# Single edits to a minibinder against a DinB-like domain-containing protein

Target, a DinB-like domain-containing protein: MRNVIQVVREALLTNFKELDNWFEKDQALLHFKPDRDQWNIREVLEHITLTNYFLLLIINKSTRRALDRKRNGHTVILQADYEDKFNQIDVIGSKSFGWVRPEHMEPTGLKNIQEVKALLKQQYAQCMYNLSLLKNGEGVLVFTNMSVNHLGKLDIYQYIYFLTKHIERHIRQMKRLEKEFEESAVLT

Starting binder: MSLEEFEAMAKGMSRDELEAELKKLKKEFDVLYDKIASGASDSDEDYDELAHLFNRISIVFRLLNQ

A model of the two together, with the target as the first chain:
Amino acid sequence: MRNVIQVVREALLTNFKELDNWFEKDQALLHFKPDRDQWNIREVLEHITLTNYFLLLIINKSTRRALDRKRNGHTVILQADYEDKFNQIDVIGSKSFGWVRPEHMEPTGLKNIQEVKALLKQQYAQCMYNLSLLKNGEGVLVFTNMSVNHLGKLDIYQYIYFLTKHIERHIRQMKRLEKEFEESAVLT
Amino acid sequence: MSLEEFEAMAKGMSRDELEAELKKLKKEFDVLYDKIASGASDSDEDYDELAHLFNRISIVFRLLNQ
């Protein structure tokens, strides 16, 4: 169990440190829109906060449920193939959650970039706090019914890990935007 | 109804019916999402319903993109 929690902590740290670097990029890159139907980097970063907010509603509720179950005498039992589920989350790419509702997941492009950065830091801290509350394996006591990427039911550790993979997907998207920007600058 | 029953029913829908269903489900999801996000509800039932609506939306979206 401590191995699983450490894996999730390391993924959170890696991804949120990488996100932090994107706020230091030049304004020309941050505002680059390859066409009007694609997000620029500022909009991608805002979208990440909107999706994280949704996921953290579920994660926070599940954390409270898990702690309540532990107080009511439920026993932490780890399945033999538990770590295999993490490998499945690693290899299964998923579409962003933007298909759920445009207004809730759709970036405005108008939010102050330092406000977006502060929200990401708060979301990182909230994920780490939930993991600290679940340090004795409590996170296996609740499975979410919300199925992401056809993975079936996930416990709280697996769901936080999925959150990190959604961020990783959008980091790859921002890297593609950076490459397009660099290529467009060469052609001018 | 269960997600299995919903998927079976949705597989029988035309494209126009699926698009109408998606709009309906998104509206229901948004109403409940706003209720939960504002703090107006913290009930297990509302969180379970939100997850159920999300799963139905995912089914319809997948069928529309086959």

All structures and binding outcomes described here are computed predictions, not measurements.

## Step 1. F29Y

The starting binder is the first reference. F29Y adds a hydroxyl to its helix 2 residue Phe29, which rests against target Phe54. With this edit, binding is expected to stay about level, and the reference is kept. Tyr29 contacts target Pro102 and hydrogen-bonds to His104 instead, apparently an even trade.

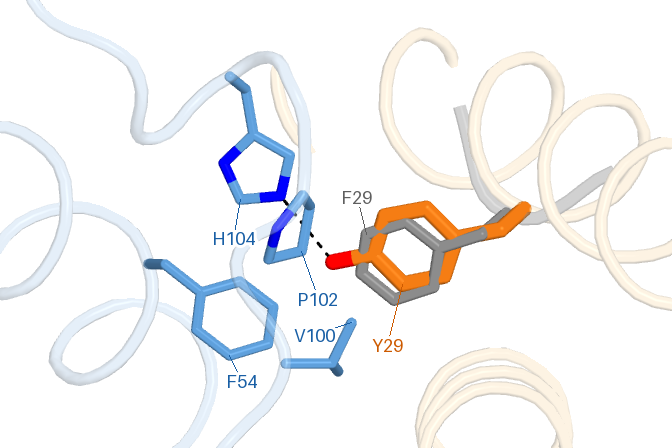
F29Y (old side chain gray, new orange) with target Phe54, Val100, Pro102 and His104 (blue). Only one of the repeated predictions is pictured each time, with dashes for its possible hydrogen bonds; the text counts only contacts that most of the models share.

## Step 2. A37W

A37W enlarges binder Ala37 in helix 2, whose backbone hydrogen-bonds to target Tyr53. Predicted affinity worsens greatly, and the edit is dropped. Trp37 lies against Tyr53, but the hydrogen bond disappears and binder Tyr33 loses target Phe54 and Leu57. The bulky indole probably disturbs the neighboring packing.

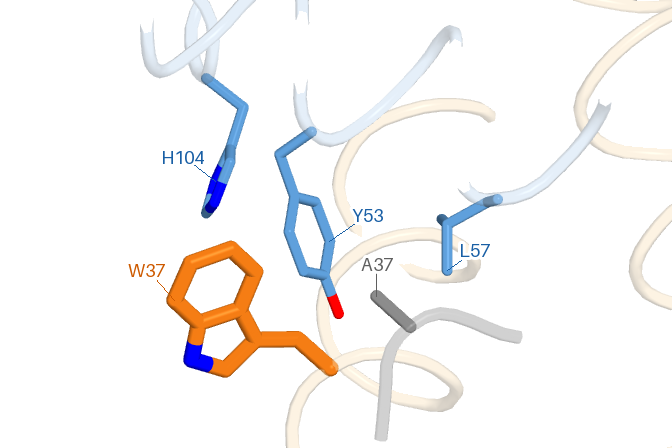
A37W with target Tyr53, Leu57 and His104.

## Step 3. S58D

S58D places a carboxylate at binder Ser58 in helix 3, which has no lasting target contact. The computed outcome is essentially flat, so the reference stands. Asp58 only grazes target Val100 and His150, perhaps too lightly to matter, while binder Asp48 loses its salt bridge to target Arg65.

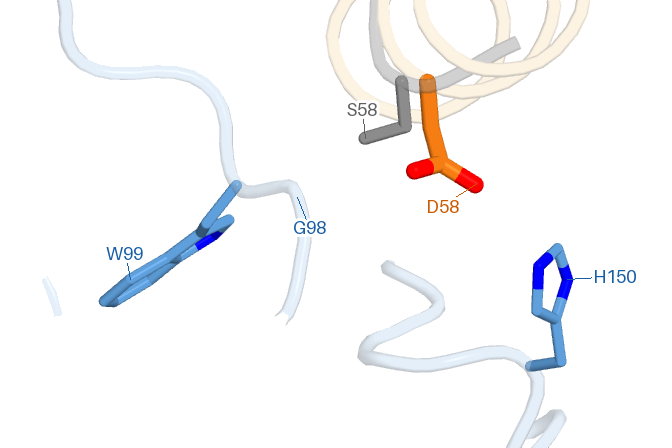
S58D with target Gly98, Trp99 and His150.

## Step 4. Y47Q

Y47Q replaces binder Tyr47 in helix 3, which lies against target Ile58 and Lys61. The edit sharply weakens predicted binding and is discarded. Gln47 cannot be placed reliably, so the loss of a broad aromatic surface is only a tentative explanation.

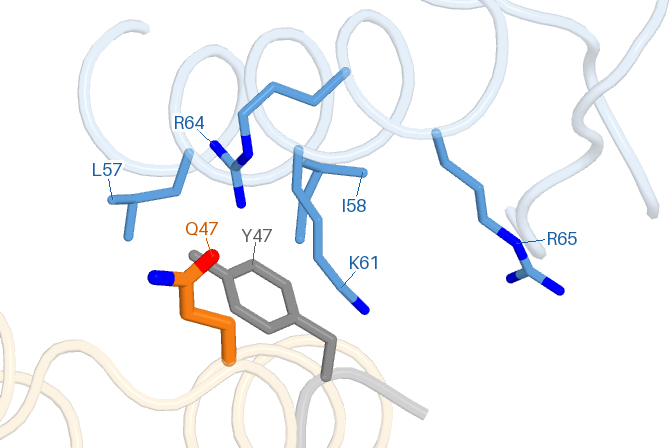
Y47Q with target Leu57, Ile58, Lys61, Arg64 and Arg65.

## Step 5. D44L

D44L removes the charge of binder Asp44 in helix 3, which forms salt bridges with target Lys61 and Arg65. The modelled binder becomes less sticky toward the target, and Asp44 stays. Leu44 touches Lys61 but cannot pair with either positive charge, which likely outweighs the packing gained further along the helix.

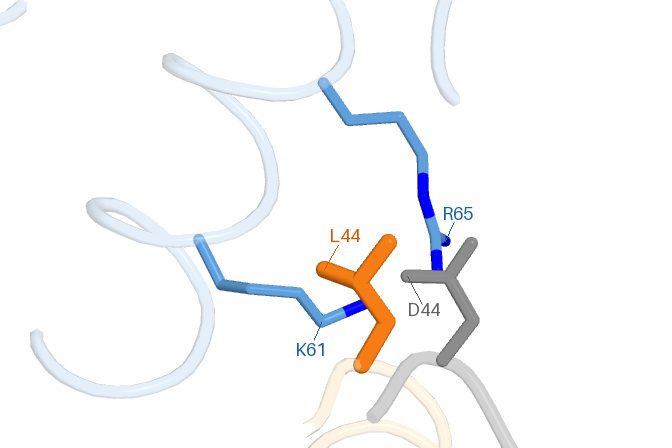
D44L with target Lys61 and Arg65.

## Step 6. D30S

D30S shortens binder Asp30 in helix 2, a hydrogen-bond partner of target His104. Binding is expected to increase, and this variant becomes the reference. Ser30 only brushes His104, so its contacts do not explain the gain. Removing a negative charge near target Glu103 may help.

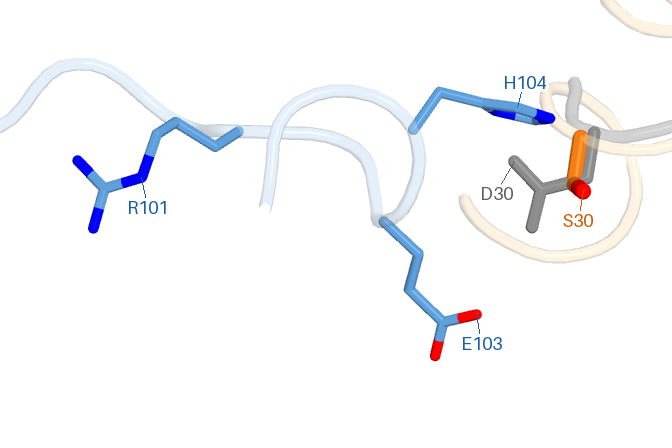
D30S with target Arg101, Glu103 and His104.

## Step 7. A51Q

A51Q extends binder Ala51 in helix 3, which touches target strand residues Asn145 and Met146. Predicted affinity improves greatly, and the edit joins D30S in the reference. Gln51 reaches target Thr144 and Tyr159, hydrogen-bonding to Tyr159 and the Asn145 backbone. Binder Arg62 also gains a hydrogen bond to the target Ser147 backbone. The longer side chain plausibly fills space that alanine leaves empty.

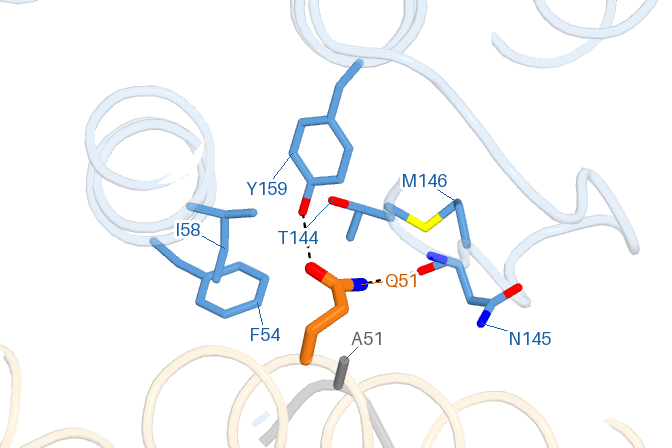
A51Q with target Thr144, Asn145, Met146 and Tyr159.

## Step 8. F29L

F29L removes the ring of binder Phe29, which now contacts target Phe54 and Pro102. The computed outcome is negative for binding, and Phe29 is retained. Leu29 keeps only Pro102, suggesting that it is too small to span this site.

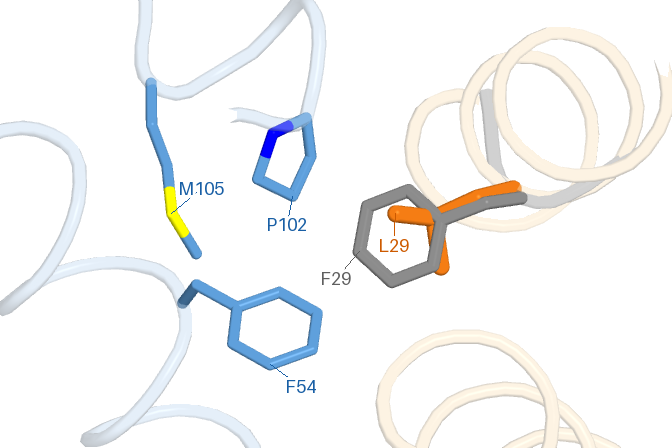
F29L with target Phe54, Pro102 and Met105.

## Step 9. Q51L

Q51L replaces binder Gln51, which touches target Thr144 and hydrogen-bonds to Asn145 and Tyr159. The edit weakens predicted binding and is not kept. Leu51 meets target Ile58 and Thr144, but its nonpolar packing apparently falls short of replacing the amide's interactions.

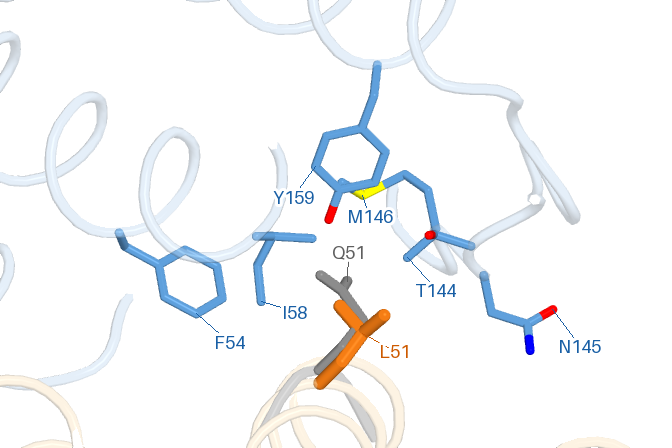
Q51L with target Ile58, Thr144, Asn145 and Tyr159.

## Step 10. Y47H

Y47H shrinks the ring of binder Tyr47, now set against target Leu57 and Lys61. The modelled binder holds the target far less tightly, and the reference is unchanged. His47 keeps both partners, so the contacts alone do not explain the loss. As with glutamine, a smaller, more polar side chain may bury less nonpolar surface.

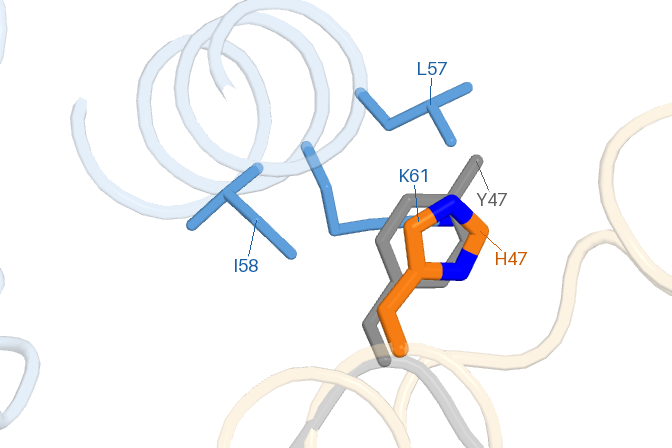
Y47H with target Leu57, Ile58 and Lys61.

## Step 11. F54E

F54E puts a charge at binder Phe54 in helix 3, which nestles among target Phe54, Pro102, Met105, Met146 and Val148. Binding is expected to fall steeply, and the edit is dropped. Glu54 retains only target Phe54. Lost packing and the cost of a carboxylate in a hydrophobic pocket probably both contribute.

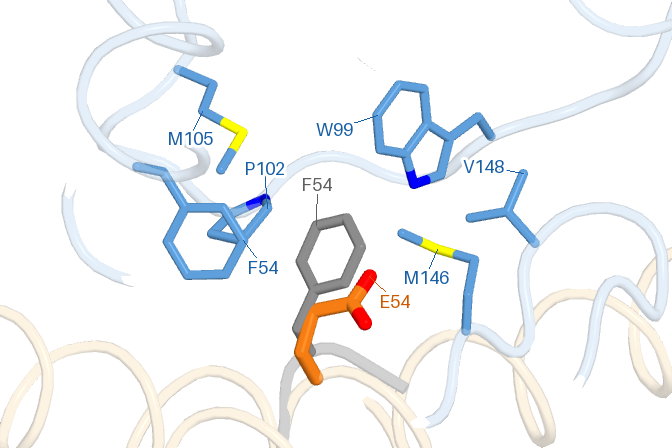
F54E with target Phe54, Pro102, Met105, Met146 and Val148.

## Step 12. D44Q

D44Q substitutes a neutral amide for binder Asp44, still paired with target Lys61 and Arg65. Predicted affinity worsens greatly, so the reference stands. Gln44 touches both residues without salt bridges, and the bridge from binder Asp48 to Arg65 also disappears. Together with D44L, this suggests that the site needs negative charge.

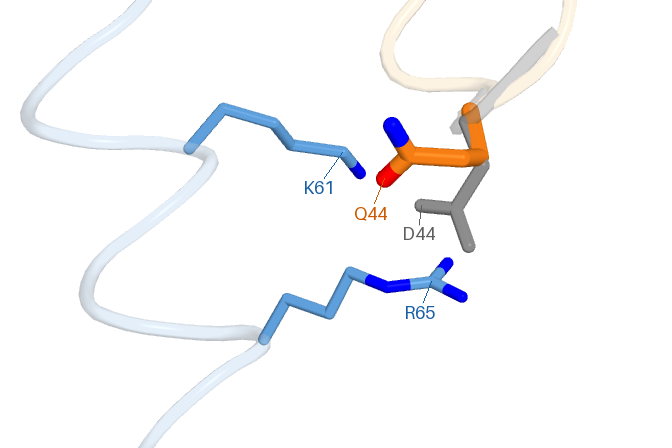
D44Q with target Lys61 and Arg65.

## Step 13. Q51I

Q51I introduces a β-branched side chain at binder Gln51, which engages target Thr144, Asn145 and Tyr159. The computed outcome is about neutral, and Gln51 stays. Ile51 contacts target Ile58 and Thr144 without hydrogen bonds, so those bonds appear replaceable. Leucine has the same partners yet fares worse, a difference the contacts leave unexplained and that may reflect shape.

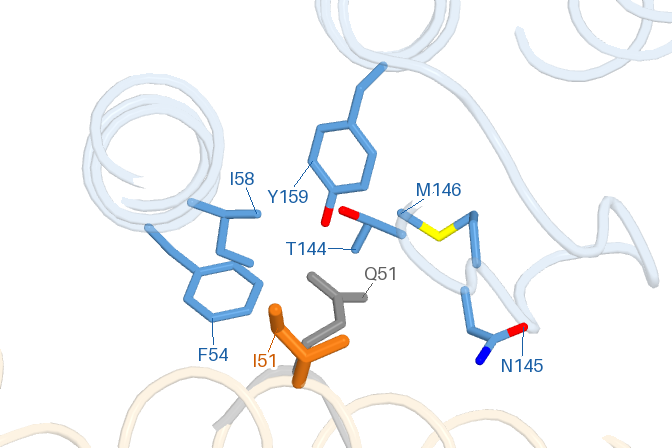
Q51I with target Ile58, Thr144, Asn145 and Tyr159.

## Step 14. S58I

S58I adds nonpolar bulk at binder Ser58, which now touches target Ser147. The edit has little effect on predicted binding and is not adopted. Ile58 reaches target Val148 as well, but, as with aspartate, the position seems to contribute little.

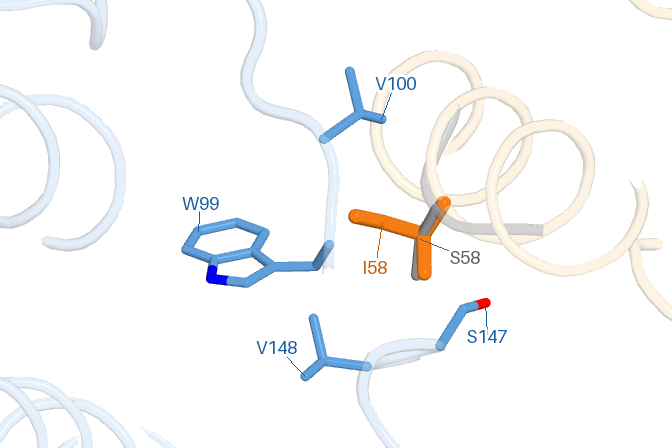
S58I with target Trp99, Val100, Ser147 and Val148.

## Step 15. N55S

N55S shortens binder Asn55 in helix 3, which hydrogen-bonds to the target backbone at Asn145 and Ser147 and touches Met146. The modelled binder becomes much less sticky, and Asn55 is retained. Ser55 bonds only to Ser147, while binder Phe54 loses Met146 and binder Arg62 loses its bond to Ser147. Serine probably cannot bridge both backbone sites.

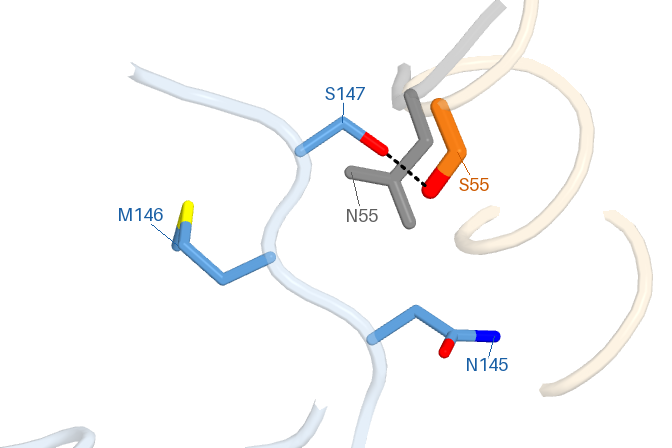
N55S with target Asn145, Met146 and Ser147.

## Step 16. F29A

F29A cuts binder Phe29, in contact with target Phe54 and Pro102, back to a methyl group. Binding is expected to decrease sharply, leaving the reference in place. Ala29 makes no persistent contact, and binder Phe54 and Asn55 both lose target Met146. The decline from aromatic rings through leucine to alanine suggests that this space needs filling.

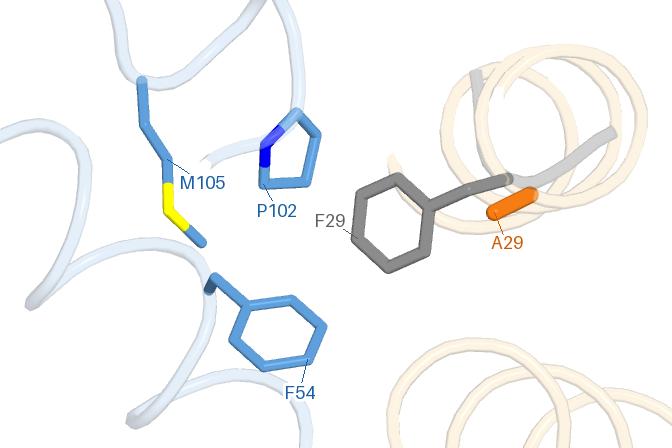
F29A with target Phe54, Pro102 and Met105.

## Step 17. Y33F

Y33F removes the hydroxyl from binder Tyr33 in helix 2, which sits against target Tyr53, Phe54, Leu57 and His104. Predicted affinity is roughly maintained, and the reference keeps Tyr33. Phe33 has the same partners, implying that the ring does most of the work.

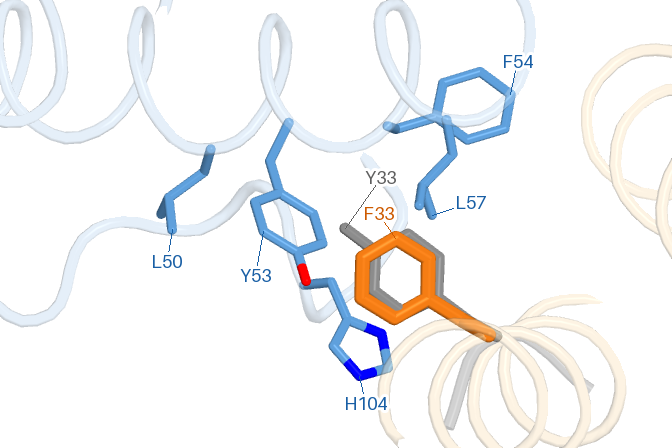
Y33F with target Tyr53, Phe54, Leu57 and His104.

## Step 18. I57M

I57M puts a longer, unbranched side chain at binder Ile57 in helix 3, which touches target loop residue Val100. The computed outcome is positive for binding, and the variant becomes the reference. Met57 adds target Pro102, while binder Phe29 gains target Met105 and binder Ile36 gains target Leu57. Flexible methionine may follow the loop more closely.

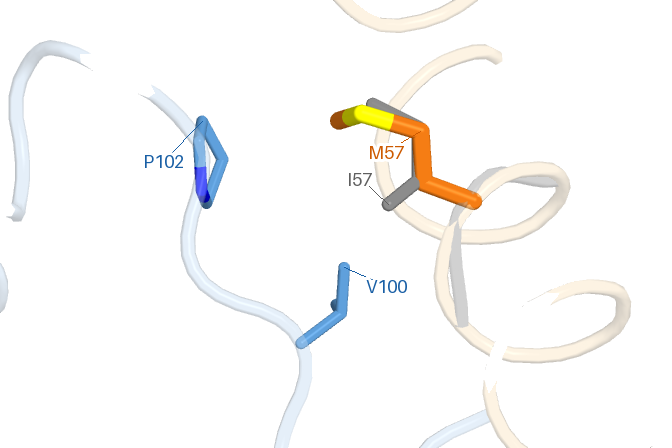
I57M with target Val100 and Pro102.

## Final design and target preferences

The best design combines D30S, A51Q and I57M. It is predicted to bind far better than the starting binder, and its interface is modelled with confidence.

Final binder: MSLEEFEAMAKGMSRDELEAELKKLKKEFSVLYDKIASGASDSDEDYDELQHLFNRMSIVFRLLNQ

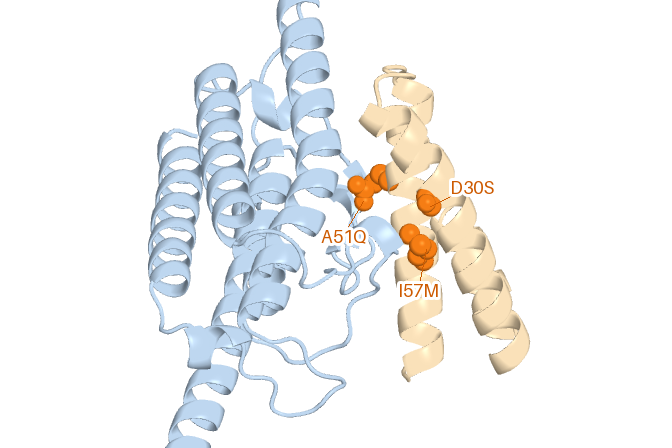
The final complex, with the target pale blue, the binder pale orange and side chains that differ from the start as orange spheres.

The predictions favor an aromatic core on the binder. Its Phe54 fills the hydrophobic pocket formed by target Phe54, Pro102, Met105, Met146 and Val148, supported by phenylalanine or tyrosine at binder positions 29 and 33. Binder Tyr47 covers target Leu57 and Lys61, and binder Met57 extends the packing over target Val100 and Pro102.

Around this core, they favor binder Asp44 opposite target Lys61 and Arg65, and binder Asn55 against the target backbone at Asn145 and Ser147. On the binder, glutamine or isoleucine suits position 51, serine is preferred to aspartate at 30, and position 58 tolerates varied chemistry. The binder changes predicted to be worth avoiding are smaller side chains at 29, 47 or 55, neutral ones at 44, a carboxylate at 54, alanine or leucine at 51, and tryptophan at 37.